# Variants of a minibinder against human enkurin

The target is the enkurin domain of human enkurin. Its binding site combines helical surfaces, adjoining loops and a short C-terminal strand.

Target sequence: KRNEEIKKAQEDYDRYIQENLKKAAMKRLSDEEREAVLQGLKKNWEEVHKEFQSLSVFIDSIPKKIRKQRLEEEMKQLEHDIGIIEKHKIIYI

Starting minibinder, 76 residues: SDEERRLYIEEVLAVFDEALKDDPEKYRIFLKIKEKIEEYVKNEDWEKARKNAIKIFEKFGGLGSPEMKSSVFLEN

Modelled complex:
């Protein structure tokens, strides 16, 4: 039991050390880089949304229903990524 | 170190290779950027390689995906 506590403490310290070494080797996105990624994703969302709106008027077949569903999923993925970037001001790549 | 940077880039490219391979239009765009990244990595131009890797995230997202957790660190 005591040996288990010492082993866990070593593992926690090793993990902490490894995470800090990895961060030191990575670079923080600059404000300009972060903004460029955000604007690129928003532009893509707008393009997908425009295509989605054009399909909504003429849904009369299974292929069109499937494409509408794919466009919805793509917008959801883009919204998620946009939200992550807006929530986290500090991003390391 | 340069080896760590190379491994990081390879990991990111592998995630997108798997994610995009079934979408021919996106995959074609990805492969063009991948080719540039691989050229910069070979020439050890890490700044340009990183800038093009950031471009992949700009076009395709993925910063918050579970597959990218080992390659992207997010802080508040």
């Amino acid at each position: 039991k005591r040996n288990e506590e010492i082993k866990k403490a070593q593992e926690d310290y090793d993990r902490y050390i490894q995470e800090n070494l990895k961060k030191a080797a990575m670079k923080r996105l600059s404000d300009e880089e972060r903004e460029a990624v955000l604007q690129g994703l928003k532009k893509n969302w707008e393009e997908v949304h425009k295509e989605f709106q054009s399909l909504s008027v003429f849904i009369d077949s299974i292929p069109k229903k499937i494409r509408k569903q794919r466009l919805e999923e793509e917008m959801k993925q883009l919204e998620h990524d946009i939200g992550i970037i807006e929530k986290h001001k500090i991003i390391y790549i | 170190s340069d080896e760590e940077r190379r491994l990081y880039i390879e990991e990111v490219l592998a995630v997108f290779d798997e994610a995009l391979k079934d979408d021919p239009e996106k995959y074609r765009i990805f492969l063009k950027i991948k080719e540039k990244i691989e050229e910069y990595v070979k020439n050890e131009d890490w700044e340009k390689a990183r800038k093009n890797a950031i471009k992949i995230f700009e076009k395709f997202g993925g910063l918050g995906s579970p597959e990218m957790k080992s390659s992207v660190f997010l802080e508040n």

The binder's third helix lies against target Leu29, Glu33, Ala36 and Val37, the following loop reaches target Asp81, and its strand pairs with target Ile90 and Tyr92. All structures and changes in binding are computed, not measured. Each mutant carries swaps in the binder and is compared with the parent sequence, the best design up to that point.

## Mutant 1

With threonine in place of Leu74 and serine in place of Asn76, the complex is predicted to form less readily. No reliable pose emerges. Leu74 rests against target Ile84, His88 and Ile91 while Asn76 is peripheral, so lost hydrophobic packing is a plausible cause, though neither swap is tested alone.

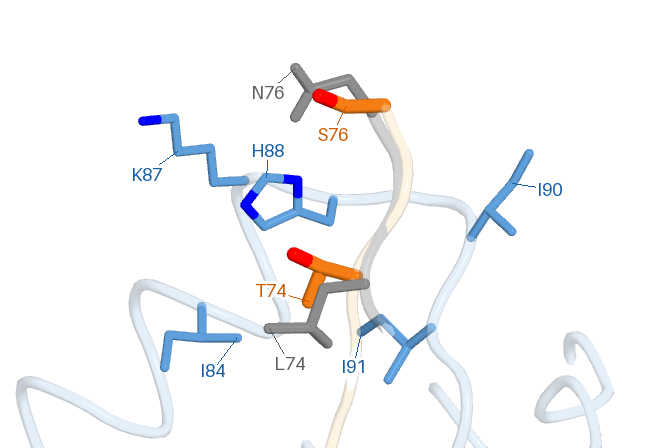
Thr74 and Ser76 near target Ile84, His88 and Ile91, with old side chains gray, new ones orange and target residues blue. In every panel, a dashed line is a polar contact in that particular model; the discussion ignores those that don't recur across predictions.

## Mutant 2

Carrying histidine in place of Gly61, the binder probably binds slightly more weakly than the parent sequence. Glycine only grazes the target, whereas histidine hydrogen-bonds to target Glu74 and Gln77 and touches Leu78. These added contacts do not explain the decline.

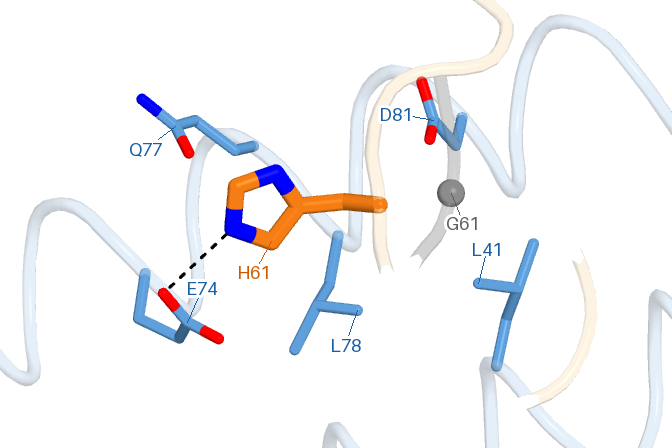
Histidine in place of Gly61, with target Glu74, Gln77 and Leu78.

## Mutant 3

For lysine in place of Gly64 and proline in place of Phe73, the predicted effect on binding is strongly unfavorable. The binder cannot be placed with confidence. Phe73 pairs through its backbone with target Tyr92, and proline, lacking an amide hydrogen, may disrupt that pairing.

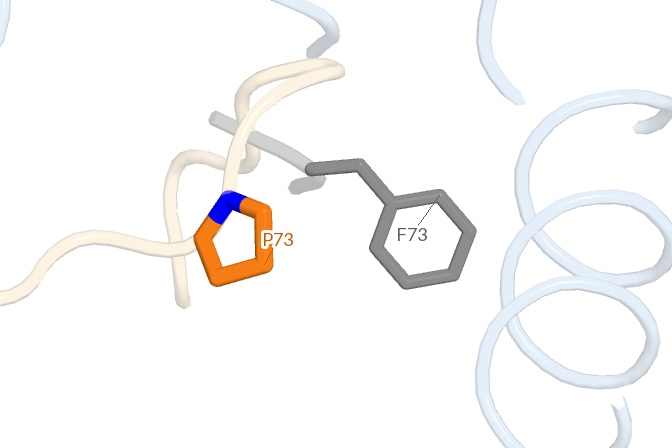
Proline in place of Phe73, with the old binder overlaid on the new pose.

## Mutant 4

With glutamate in place of Arg50 and asparagine in place of Gly64, the complex is expected to form far less readily. Its geometry is uncertain. Arg50 forms a salt bridge with target Glu33 and hydrogen-bonds to the target backbone at Lys27 and Arg28. Glutamate could forfeit these bonds and repel Glu33, although the loop swap may also contribute.

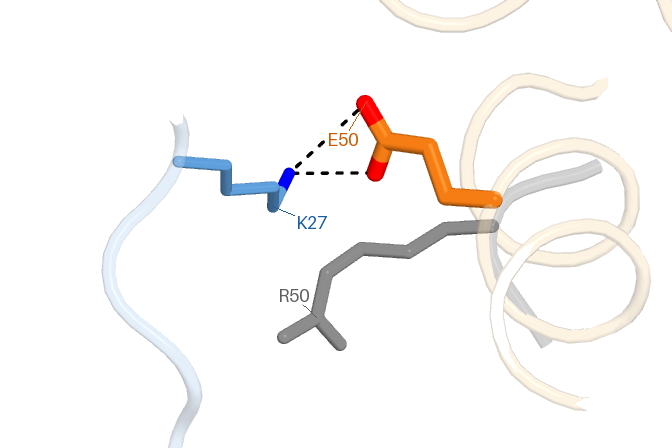
Glutamate in place of Arg50 near target Lys27, with the old binder overlaid on the new pose.

## Mutant 5

Carrying isoleucine in place of Gly64, tyrosine in place of Ser70 and phenylalanine in place of Leu74, the design is predicted to be a much weaker binder. No dependable model results. Every swap adds bulk, so crowding is possible, particularly near target Ile84, which both Gly64 and Leu74 approach.

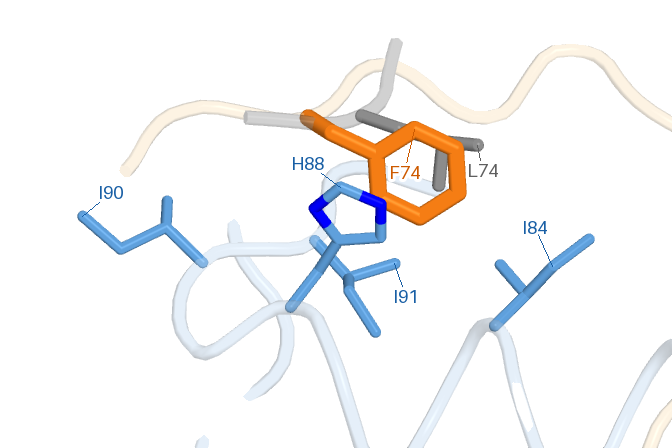
Phenylalanine in place of Leu74, with target Ile84, His88 and Ile91.

## Mutant 6

For leucine in place of Val72 and isoleucine in place of Glu75, the computed effect on binding is essentially null. Position 72 stays marginal. Ile75 meets target His88 instead of pairing with Ile90, while binder Tyr8 and Leu63 gain hydrogen bonds that may compensate.

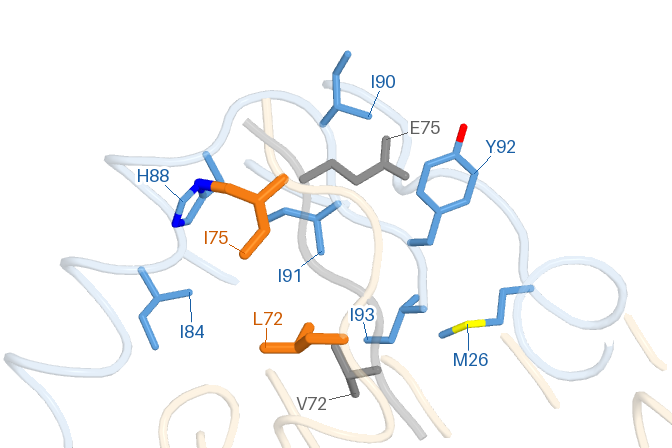
The Leu72 and Ile75 swaps, with target His88, Ile90 and Tyr92.

## Mutant 7

With methionine in place of Phe73, the modelled complex forms about as readily. Methionine keeps the contacts with target Lys23 and Tyr92, including the backbone pairing, and also reaches target Met26. An aromatic ring appears unnecessary here.

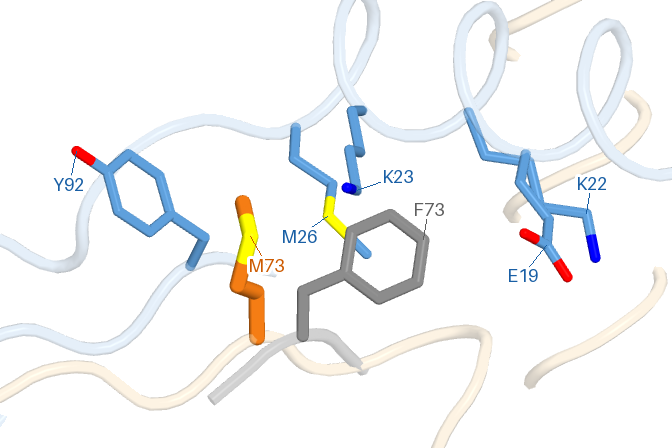
Methionine in place of Phe73, with target Lys23, Met26 and Tyr92.

## Mutant 8

Carrying glutamine in place of Arg50, the binder is expected to bind more weakly than the parent sequence. A hydrogen bond to the backbone of target Ala25 replaces the links to target Lys27, Arg28 and Glu33. This isolated swap suggests that arginine's reach and positive charge suit the site.

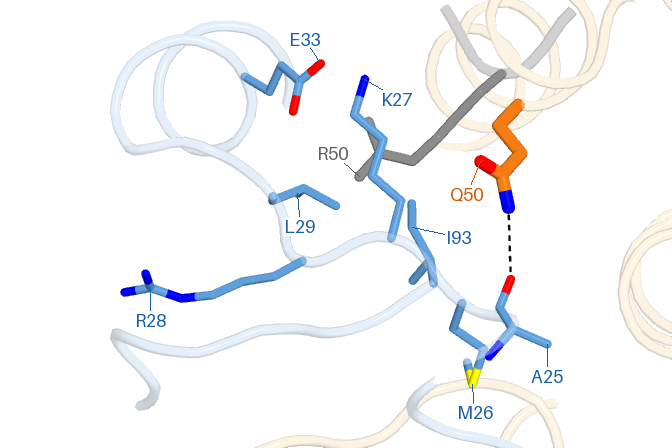
Glutamine in place of Arg50, with target Ala25, Lys27, Arg28 and Glu33.

## Mutant 9

For glutamine in place of Arg50, phenylalanine in place of Ser71 and glutamine in place of Phe73, the predicted effect is unfavorable. The binder shifts, and position 50 again loses its salt bridge with target Glu33, consistent with mutant 8. Gln73 still pairs with target Tyr92, and Phe71 remains peripheral.

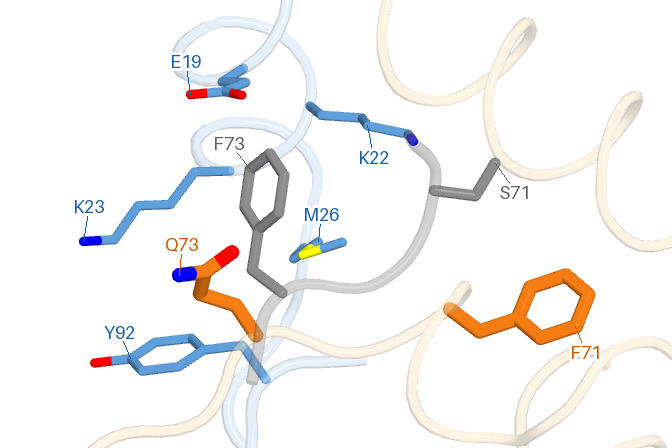
The Phe71 and Gln73 swaps, with target Lys23, Met26 and Tyr92.

## Mutant 10

With lysine in place of Gly64, the complex is predicted to form less readily. Lysine bridges to target Glu74 but sits near the like-charged target Arg70. Binder Lys26 loses its own bridge to Glu74, and binder Gly62 its hydrogen bond to target Asp81. The loop may need glycine's small size or flexibility. The steeper decline in mutant 3 suggests further harm from proline.

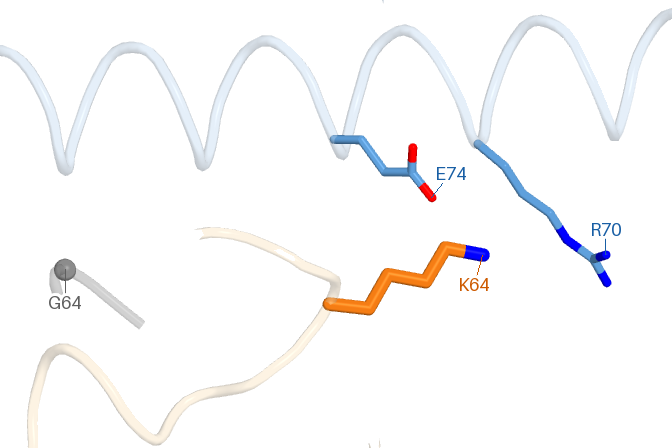
Lysine in place of Gly64 near target Arg70 and Glu74, with the old binder overlaid on the new pose.

## Mutant 11

Carrying leucine in place of Arg50 and valine in place of Glu58, the design is expected to bind far more weakly. Its placement is unresolved. Leucine cannot reproduce arginine's polar bonds, and β-branched valine may unsettle the helix where Glu58 meets target Ala36 and Val37.

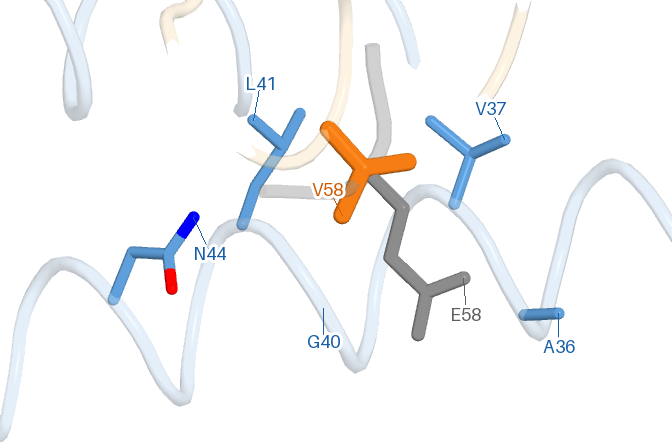
Valine in place of Glu58, with target Ala36, Val37 and Gly40.

## Mutant 12

For asparagine in place of Glu58, arginine in place of Ser70 and tryptophan in place of Glu75, the computed effect is strongly unfavorable. The original residues touch target Val37, Lys22 and Ile90, respectively. Without a trustworthy pose, the loss cannot be assigned among these separate patches.

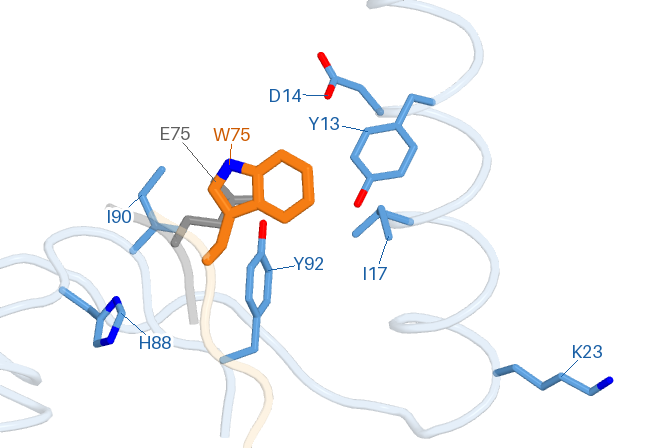
Tryptophan in place of Glu75, with target His88, Ile90 and Tyr92.

## Mutant 13

With histidine in place of Ser71 and lysine in place of Phe73, the complex is predicted to form more readily. His71 only skims the target, and Lys73 keeps the pairing and packing with target Tyr92 while leaving target Lys23. The contacts offer no clear reason for the gain. Both swaps enter the parent sequence.

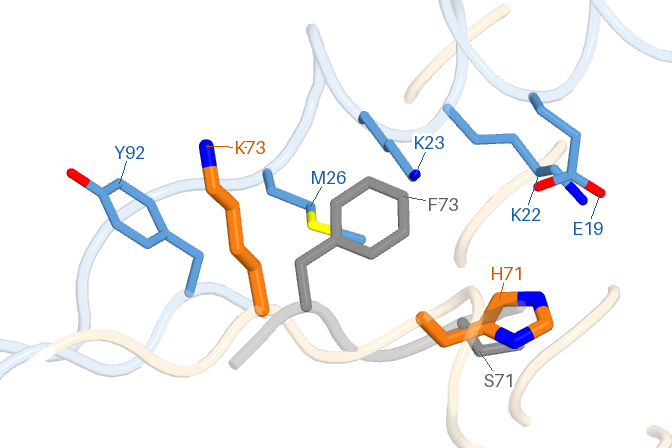
The His71 and Lys73 swaps, with target Glu19, Lys22, Met26 and Tyr92.

## Mutant 14

Carrying asparagine in place of Glu75, the binder probably binds much like the new parent sequence. Asparagine loses contact with target Tyr92 but keeps the backbone bond to target Ile90, suggesting that a negative charge is dispensable here.

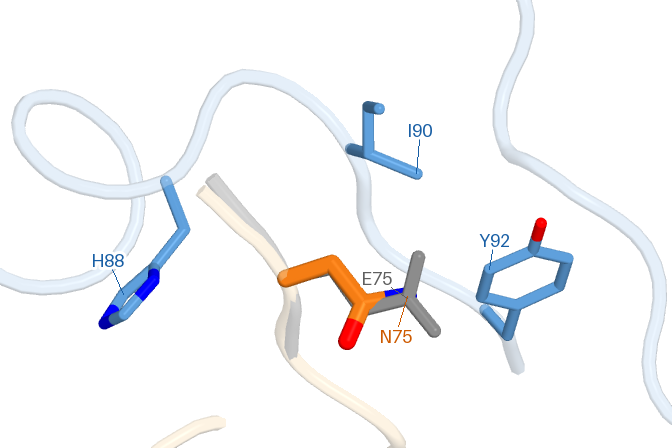
Asparagine in place of Glu75, with target His88, Ile90 and Tyr92.

## Mutant 15

For alanine in place of Glu4, leucine in place of Gly62 and valine in place of Glu75, the predicted effect is favorable. Ala4 adds contact with target Lys22, Leu62 reaches target Gln77, and binder Leu63 gains a backbone hydrogen bond to target Asp81. Valine, well suited to strands, preserves the contacts with target Ile90 and Tyr92. No swap can be credited alone, and all three are carried forward.

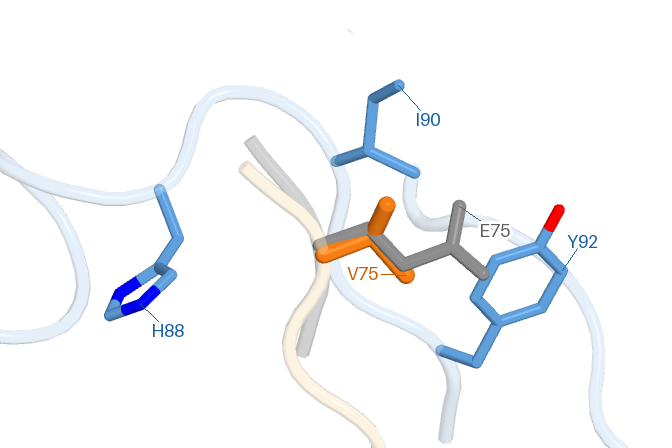
Valine in place of Glu75, with target His88, Ile90 and Tyr92.

## Mutant 16

With phenylalanine in place of Leu63 and tyrosine in place of Lys73, the modelled complex forms about as readily. Phe63 reaches a hydrophobic target patch including Val37, Leu41 and Ile84, while Tyr73 retains the pairing with target Tyr92. The broader packing brings no evident net benefit.

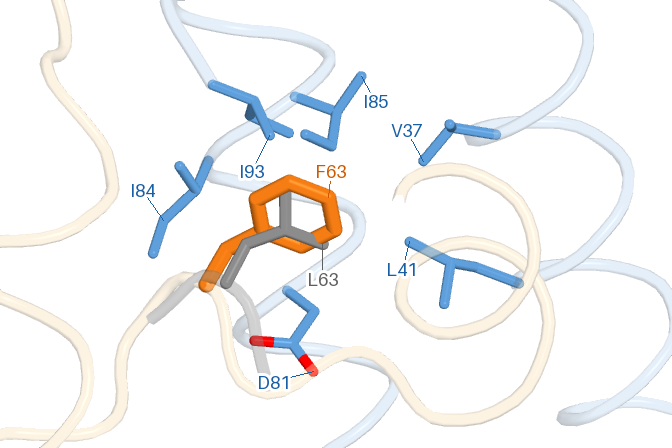
Phenylalanine in place of Leu63, with target Val37, Leu41, Asp81 and Ile84.

## Mutant 17

Carrying valine in place of both Phe57 and Glu58, and asparagine in place of Val75, the design is predicted to be a far weaker binder. Val57 still touches target Ile93, Val58 moves toward target Gly40 and Leu41, and Asn75 stays paired with target Ile90. However, binder Glu11 loses its salt bridge with target Lys22, and binder Arg50 its hydrogen bond to target Ile93. Adjacent valines may destabilize the third helix, though neither is tested alone.

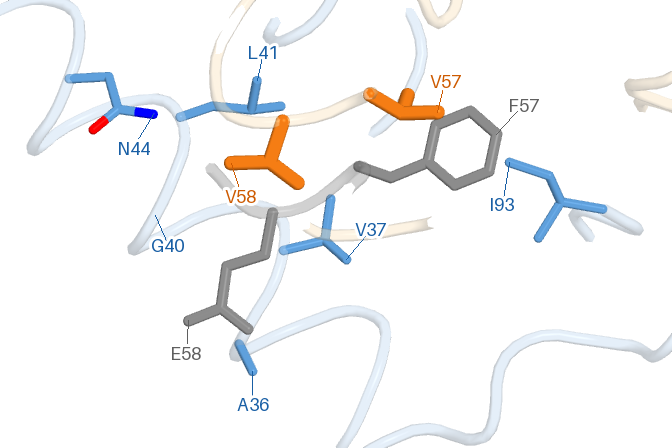
The Val57 and Val58 swaps, with target Val37, Gly40, Leu41 and Ile93.

## Mutant 18

For isoleucine in place of Ala53, the computed effect is slightly favorable. Alanine makes no consistent target contact, whereas isoleucine just reaches target Ile93, perhaps extending the hydrophobic surface around it. The swap is retained.

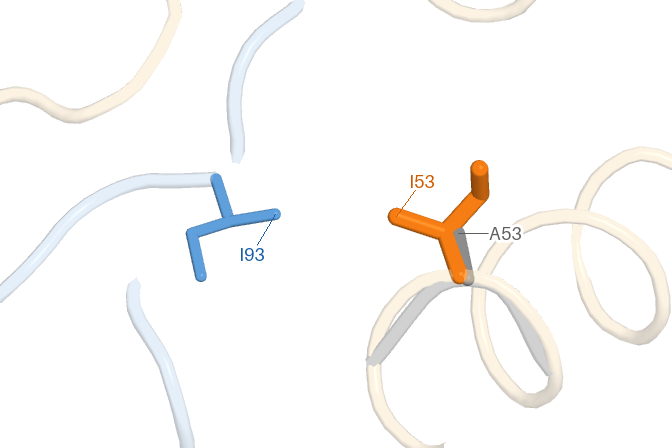
Isoleucine in place of Ala53, with target Ile93.

## What the target favors

Mutant 18 is the best design overall and is predicted to bind far better than the start. It combines the Ala4, Ile53, Leu62, His71, Lys73 and Val75 swaps, and its interface is modelled with confidence.

Final sequence: SDEARRLYIEEVLAVFDEALKDDPEKYRIFLKIKEKIEEYVKNEDWEKARKNIIKIFEKFGLLGSPEMKSHVKLVN

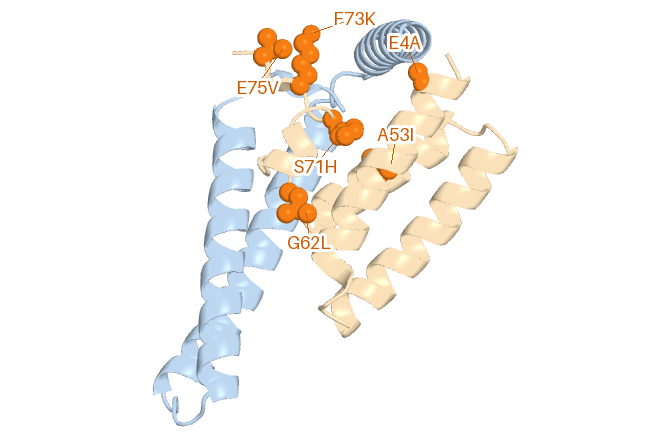
The final complex, with the target pale blue, the binder pale orange and side chains that differ from the start as orange spheres.

The predictions favor arginine at binder position 50, linking target Glu33 to the backbone of target Lys27 and Arg28. Around it, the best design keeps Tyr8 and Phe57 against target Ile93, Ile54 against target Leu29, and helix-friendly Glu58 against target Ala36 and Val37. Its loop residues 62 to 64 offer backbone hydrogen bonds to target Asp81, with glycine preferred at 64 and slightly preferred over histidine at 61.

In the binder's strand, the predictions favor backbone pairing with target Ile90 and Tyr92, with leucine at 74 against target Ile84 and Ile91. Binder positions 73 and 75 accept both polar and hydrophobic side chains. The clearest changes to avoid are replacements of Arg50 or Gly64. Proline at 73 and swaps at 57, 58 or 74 also appear disfavored, though that evidence comes only from combined mutants.